Researcher: An arginine on one strand of the target sits among the binder's aromatic and charged side chains. The target is a PemK/MazF family toxin from a type II toxin-antitoxin system in Bacillales, and the binder is a nanobody.

Target: MISKVKQGDVWLADVVFKGTRQTKQRPVIIVGNELALDVDVIIAPVTSQQPRNKFDVVLEYWEEAGLLKPSTARTSKIISIHGSELKRHLGVLHNHDLERVLHMCRNLF

Starting nanobody: QVQLVESGGALVQPGGSLRLSCAASGFTYGSYLIRWYRQAPGKEREWVAGISPSGGRTSYEDSVKGRFTISRDDARNTVYLQMNSLKPEDTAVYYCAKDTLDGDEDYQTYWGQGTQVTVSS

Predicted starting complex, target first:
């Protein structure tokens, strides 16, 4: 189970900055179901910026999740990335926050 | 320049205990986190534990919960990993990592050199 990602894990990932193609290392939440994960993983990006819409989830237990600042999950920006873009495991999202994040992901549709 | 030095790795018998230290030097402005990772031969480096800047928040990988305890001593600028009930599966090089922010969003990571822990009869 050493290199396997789990739903609710918080990872540092390479994120391509739009418009300039710059890659930055930012936290992401693994939101994809483990049974659907393969070479690619489905993630929700994490930001320290304020929520922008009703699908953004302010993380209550960001510190326990291994984040450096109060943080927000941008569930409307879920994306599939190659597993090689996951650079380092940071921690695990608290179940309360994970349930809220997954709820919003389901509501996108 | 930030430097991290791990120490305390040794050969121990199954069921034994060890205390690892991660001594940090160099100036850091702002919030940071220290995490422990380990790498067994032929395996990828895996997360073990982390402690918040305040010291009040700790987290652990499932296989070490209840056996390992992370703590910090701010006066000595040192983070510890107390490892109890050691198993052969805990054999690895243990690394500490310090994460900081560069700007608002970019994580910057500093690694130590590692310390070897071997659990065998």

Modeller: That is target Arg88, numbering sequentially along each chain rather than by an antibody scheme. Nearby lie a hydrophobic patch around Leu68 and Leu90, and a helix bearing Glu63 and Glu64. All structures and effects on binding here are computed from a model's assessment of the interface, not measured.

Researcher: With the starting nanobody as the reference, what does Pro53Ser in CDR2 do?

Modeller: Pro53 only grazes target Glu63. The design ranks higher and becomes the reference. Serine makes no lasting contact, so the gain may come from a less constrained loop.

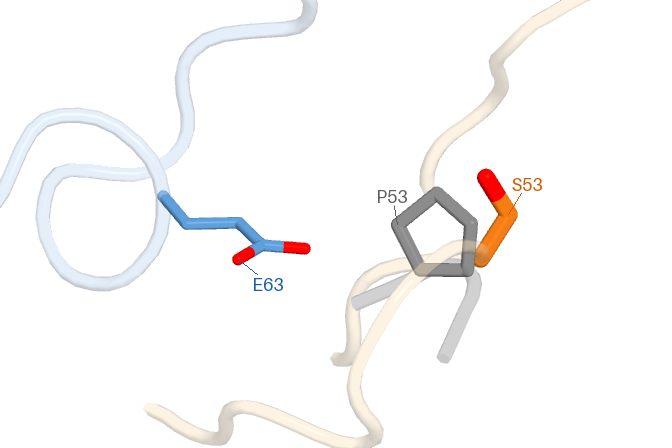
Pro53Ser near target Glu63, with the old side chain gray, the new one orange and target residues blue. Dashes in these pictures mark polar contacts in a single prediction; some don't hold up in repeat predictions, and the text doesn't count them.

Researcher: What about Glu105Gly with Thr109Phe in CDR3?

Modeller: Glu105 forms a salt bridge with target Arg26 and hydrogen bonds with Thr47 and the Ser48 backbone, while Thr109 hydrogen-bonds to Arg88. The pair is predicted to bind far worse. Gly105 merely brushes target Lys69, and Phe109 rests against Arg88 without the hydrogen bond. Lost polar contacts or the ring's bulk could be responsible.

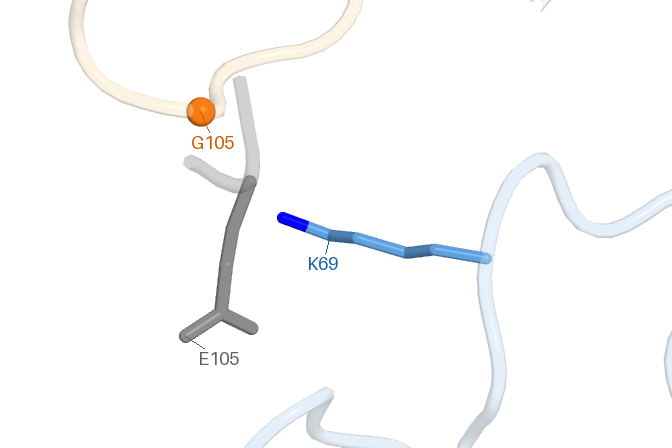
Glu105Gly near target Lys69, with the old binder laid onto the new pose.

Researcher: And Ser54Lys, Asp102Gly and Thr109Val together?

Modeller: Ser54 hydrogen-bonds to target Glu63 and Thr109 to Arg88, while Asp102 has no regular partner. This design ranks higher, and all three mutations enter the reference. Lys54 grazes Glu63, Gly102 stays free, and Val109 lies against Arg88. Binder Glu105 trades contacts with target Arg26 and Thr47 for a salt bridge with Lys69. Valine may suit the arginine's hydrocarbon stem, but no mutation can be credited alone.

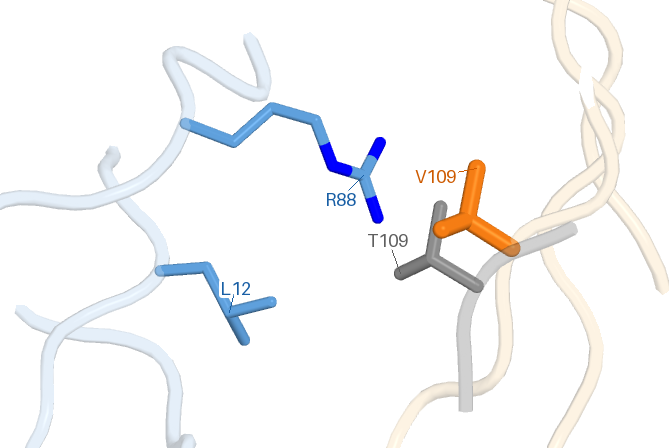
Thr109Val with target Leu12 and Arg88.

Researcher: How do Tyr32Met, Asp104Ser and Tyr107Val fare?

Modeller: Tyr32 skims target Leu68, Asp104 pairs with Lys24, and Tyr107 nestles among Leu12, Pro27, Leu68 and Leu90, hydrogen-bonding to the Leu68 backbone. The result is expected to be a much weaker binder. Met32 and Ser104 hold no stable contacts, and Val107 keeps only Leu12. Losing the salt bridge and hydrophobic cover together may be the cause.

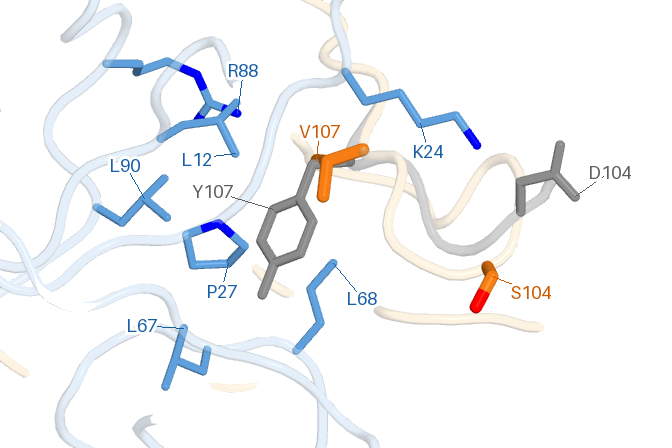
Tyr107Val and Asp104Ser with target residues including Leu12, Lys24, Pro27, Leu68 and Leu90.

Researcher: What happens with Ser31Asn and Leu33Val in CDR1?

Modeller: Ser31 lightly touches target Leu68, and Leu33 sits against Gly66. The design is predicted to bind better and takes over as the reference. Asn31 hydrogen-bonds to the Leu68 backbone, Val33 leans on Leu68, and the backbone of binder Gly55 gains a hydrogen bond to target Glu63. A closer fit around Leu68 is plausible, through either mutation or both.

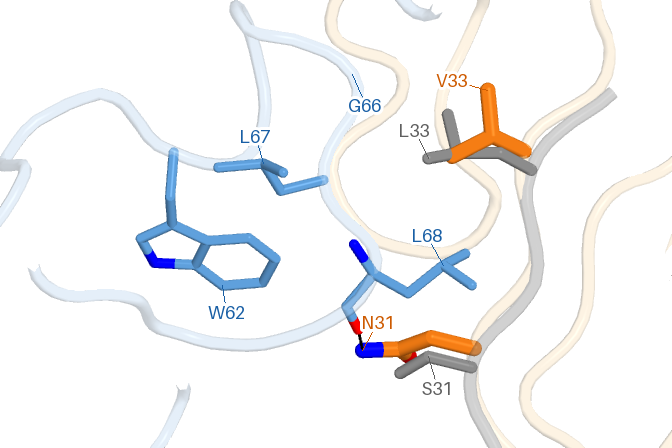
Leu33Val and Ser31Asn with target Trp62, Gly66, Leu67 and Leu68.

Researcher: What does Tyr32Phe do by itself?

Modeller: Tyr32 has only a glancing contact with target Leu68. The mutation is predicted to be neutral and is not kept. Phenylalanine touches just as lightly, suggesting that the hydroxyl adds little.

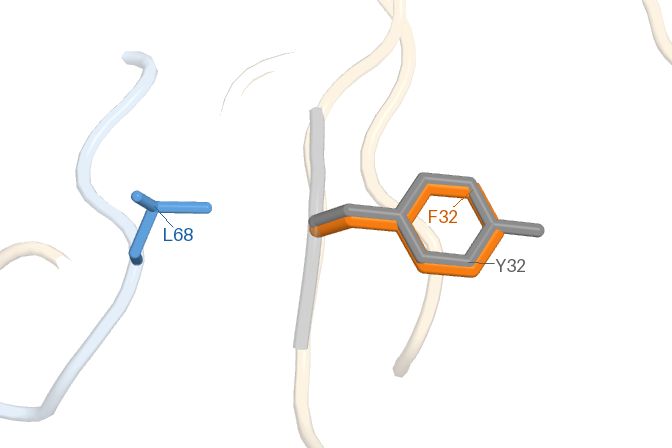
Tyr32Phe beside target Leu68.

Researcher: And Arg35Ala, Gly55Tyr and Val109Tyr?

Modeller: Arg35, in CDR1, hydrogen-bonds to the backbones of target Gly66 and Leu90 and lies along Leu90, despite the like charge of nearby Arg88. Gly55 bonds to Glu63, and Val109 contacts Arg88. The design ranks far lower. It has no reliable placement, so new contacts cannot be read. Removing the arginine or crowding by either tyrosine could explain it.

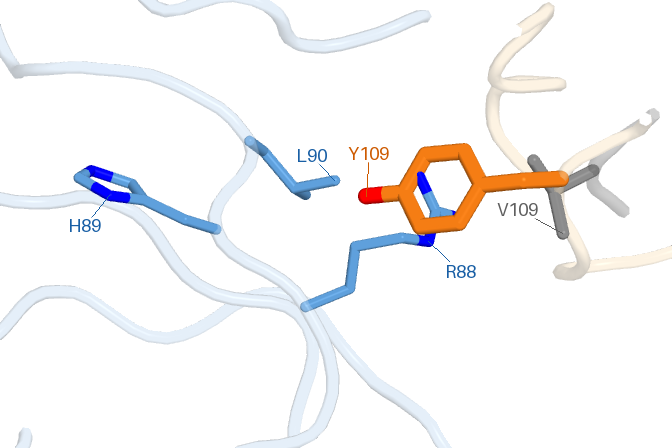
Val109Tyr laid onto the earlier pose, with target Arg88, His89 and Leu90.

Researcher: How about Asn31Asp?

Modeller: Asn31 hydrogen-bonds to the backbone of target Leu68. The design ranks about level with the reference, which stays. Aspartate only brushes Leu68, so that bond seems dispensable.

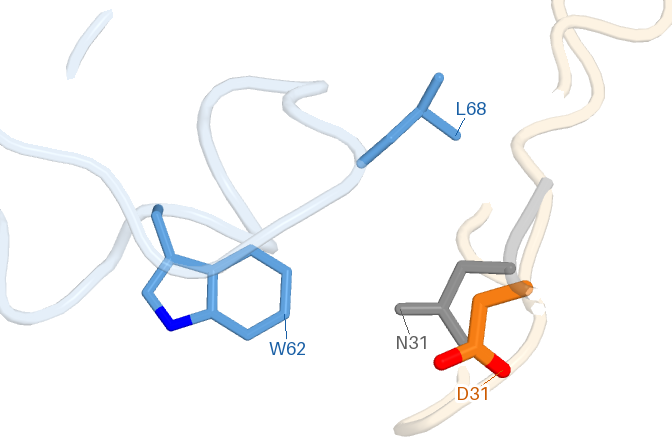
Asn31Asp with target Trp62 and Leu68.

Researcher: What does Arg57Ser do in CDR2?

Modeller: Arg57 lies across target Glu63 and Glu64, forming a salt bridge with the latter. Predicted binding is essentially unchanged. Serine still touches both, and the lost bridge may be worth little because water competes for such charges.

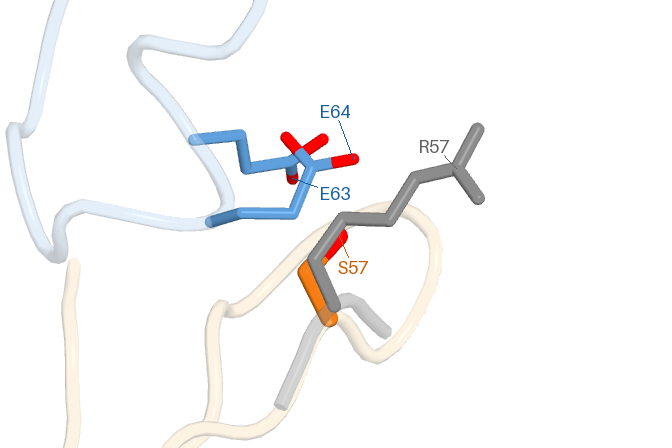
Arg57Ser with target Glu63 and Glu64.

Researcher: And Gly30Ser with Asp106Tyr?

Modeller: Gly30 has no persistent contact, and Asp106 just reaches target Gln25. Together the mutations are predicted to be neutral. Ser30 remains free and Tyr106 only skims Gln25, so both positions appear peripheral.

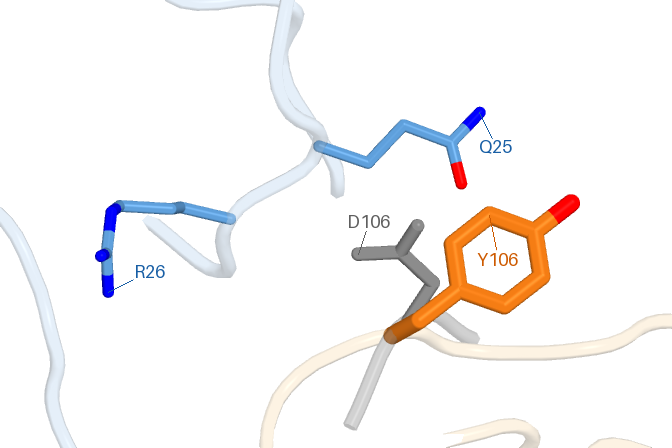
Asp106Tyr with target Gln25 and Arg26.

Researcher: What about Tyr107Phe?

Modeller: Tyr107 covers target Leu12, Pro27, Leu68 and Leu90. This design ranks about the same and is not carried forward. Phenylalanine covers the same residues, and binder Asp104 picks up a salt bridge with target Lys24. This nonpolar patch apparently has no need of the hydroxyl.

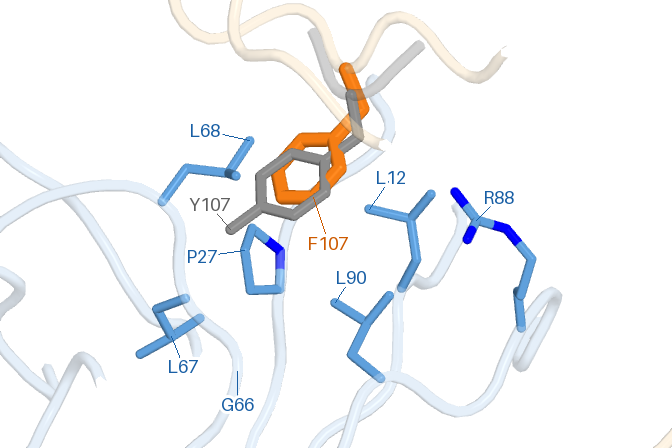
Tyr107Phe among target residues including Leu12, Pro27, Leu68 and Leu90.

Researcher: How does Asp106Glu compare?

Modeller: Asp106 makes only slight contact with target Gln25. The design is expected to be an equally strong binder. The longer glutamate reaches target Lys24, but without a salt bridge, which may be why it adds nothing.

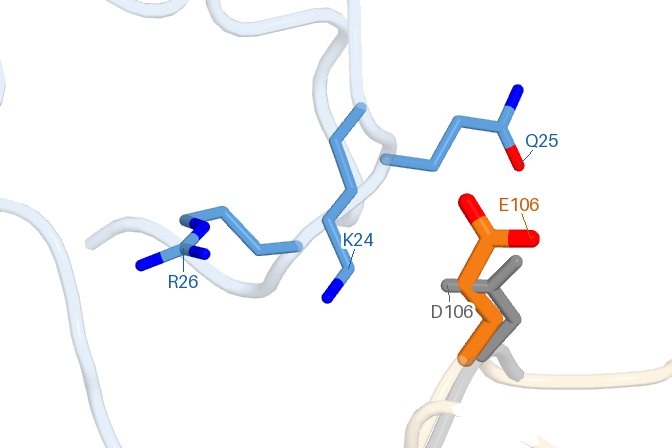
Asp106Glu with target Lys24, Gln25 and Arg26.

Researcher: Suppose Val33Leu accompanies Tyr107Phe?

Modeller: Val33 rests on target Leu68, and Tyr107 spans the hydrophobic patch. The combination is predicted to bind worse. Leu33 touches target Gly66, Leu67 and Leu68, but Phe107 keeps only Pro27 and Leu68, and binder Ser52 and Gly55 lose contacts with Glu63. Since Tyr107Phe alone is neutral, leucine is the likely cause, perhaps nudging the neighbouring loops out of place.

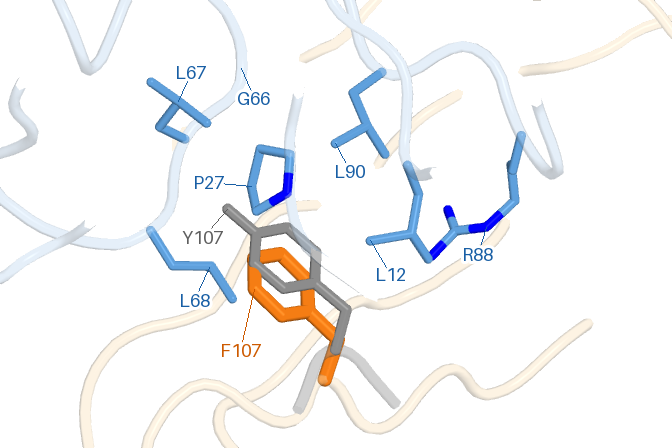
Tyr107Phe with target residues including Pro27, Gly66, Leu67 and Leu68.

Researcher: What comes of Arg35Ile with Leu101Tyr?

Modeller: Arg35 links the backbones of target Gly66 and Leu90, while Leu101 in CDR3 grazes Leu68 and Lys69. The pair is predicted to be strongly deleterious, and the modelled complex is too uncertain to show contacts. Isoleucine cannot supply arginine's hydrogen bonds, a plausible cause, though the tyrosine may contribute.

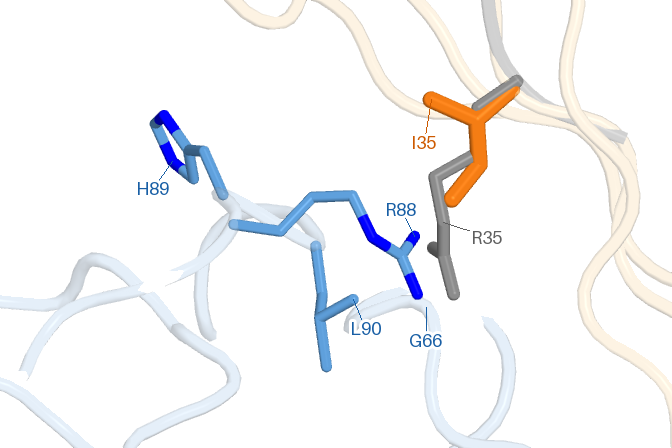
Arg35Ile laid onto the earlier pose, with target Gly66, Arg88, His89 and Leu90.

Researcher: And Arg35Leu, Gly55Asn and Arg57Ile?

Modeller: Arg35 makes those same backbone bonds, Gly55 bonds to target Glu63, and Arg57 pairs with Glu64. This design ranks far below the reference, with no trustworthy binding geometry. Every design that replaces Arg35 ends this way, which points to that arginine, although it never changes alone.

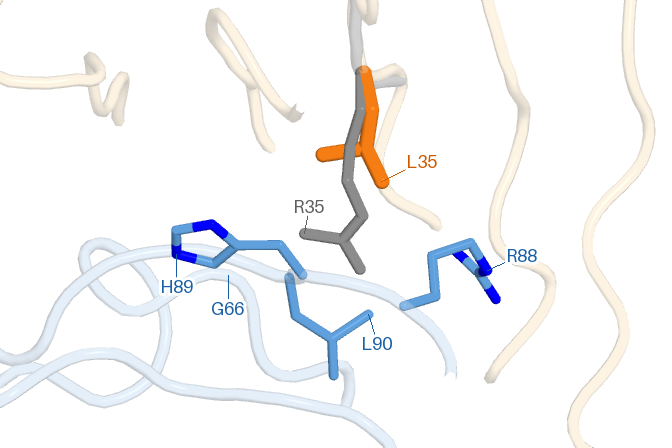
Arg35Leu laid onto the earlier pose, with target Gly66, Arg88, His89 and Leu90.

Researcher: What does Tyr107Pro do?

Modeller: The tyrosine ring lies over target Leu12, Pro27, Leu68 and Leu90. The mutation is predicted to be neutral. Yet proline holds no lasting contact, so the contacts do not explain this result. It cautions against blaming lost ring packing alone for the drop in the design containing Tyr107Val.

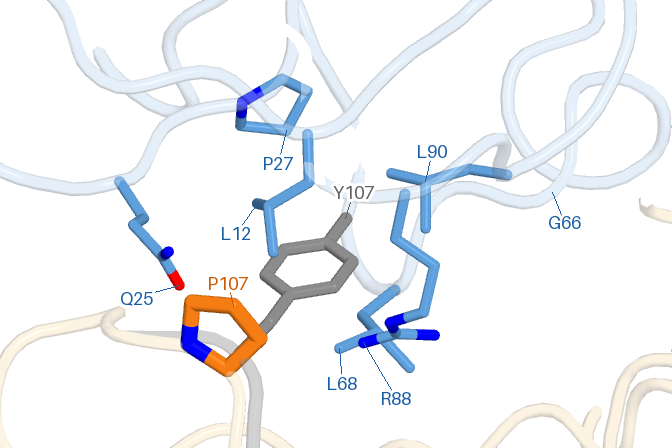
Tyr107Pro with target residues including Leu12, Gln25, Pro27, Leu68 and Leu90.

Researcher: How about Thr58Val in CDR2?

Modeller: Thr58 scarcely reaches target Glu64. The ranking is about unchanged. Valine has no stable partner, consistent with a position at the rim.

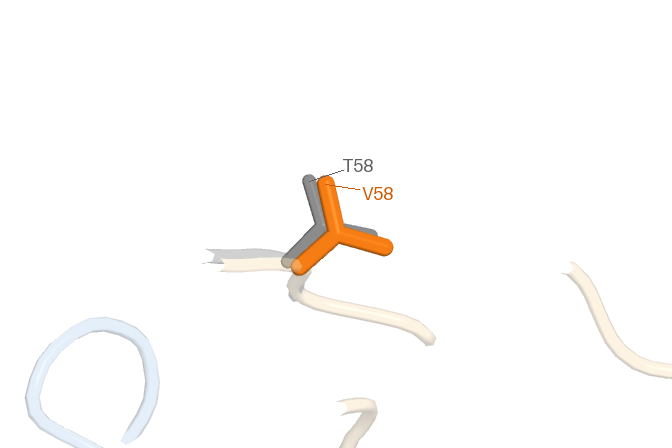
Thr58Val, with no target residue close enough to be drawn.

Researcher: Which design is best overall?

Modeller: The reference carrying Ser31Asn, Leu33Val, Pro53Ser, Ser54Lys, Asp102Gly and Thr109Val. It ranks far higher than the start, and its interface is confidently predicted.

Final nanobody: QVQLVESGGALVQPGGSLRLSCAASGFTYGNYVIRWYRQAPGKEREWVAGISSKGGRTSYEDSVKGRFTISRDDARNTVYLQMNSLKPEDTAVYYCAKDTLGGDEDYQVYWGQGTQVTVSS

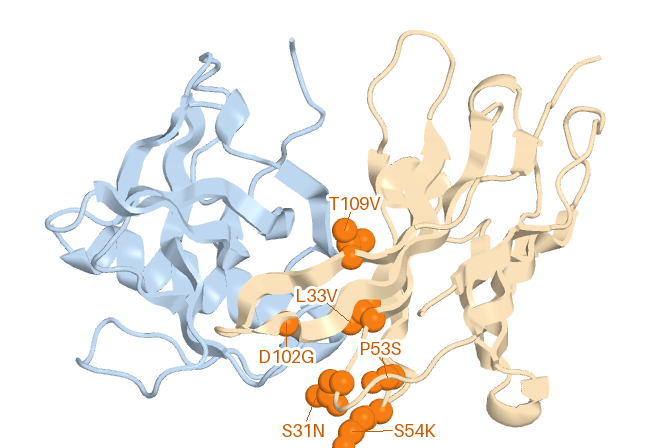
The whole final complex, with the target pale blue, the binder pale orange and side chains that differ from the start as orange spheres.

Researcher: What does this target want from a binder?

Modeller: The predictions favor arginine at binder position 35, hydrogen-bonding to the backbones of target Gly66 and Leu90. Around target Arg88 they place aromatic Tyr37 and Trp111, acidic Asp99 and compact Val109, while binder Trp47 covers target His89, Gly91 and Val92. Of those five positions only 109 is varied, so the others rest on modelled contacts alone.

They also favor valine over leucine at 33, against target Leu68, and serine over proline at 53, in a loop whose Ser52 and Gly55 hydrogen-bond to target Glu63. Binder Glu105 offers an acid to target Lys69. Position 107 covers the hydrophobic patch but tolerates phenylalanine and even proline, and the single mutations at 31, 32, 57, 58 and 106 matter little.

The predictions argue against replacing Arg35 with a nonpolar residue, stripping the side chain from Glu105, putting an aromatic ring at 109, or combining Tyr32Met, Asp104Ser and Tyr107Val, though each of these warnings comes from designs with several mutations.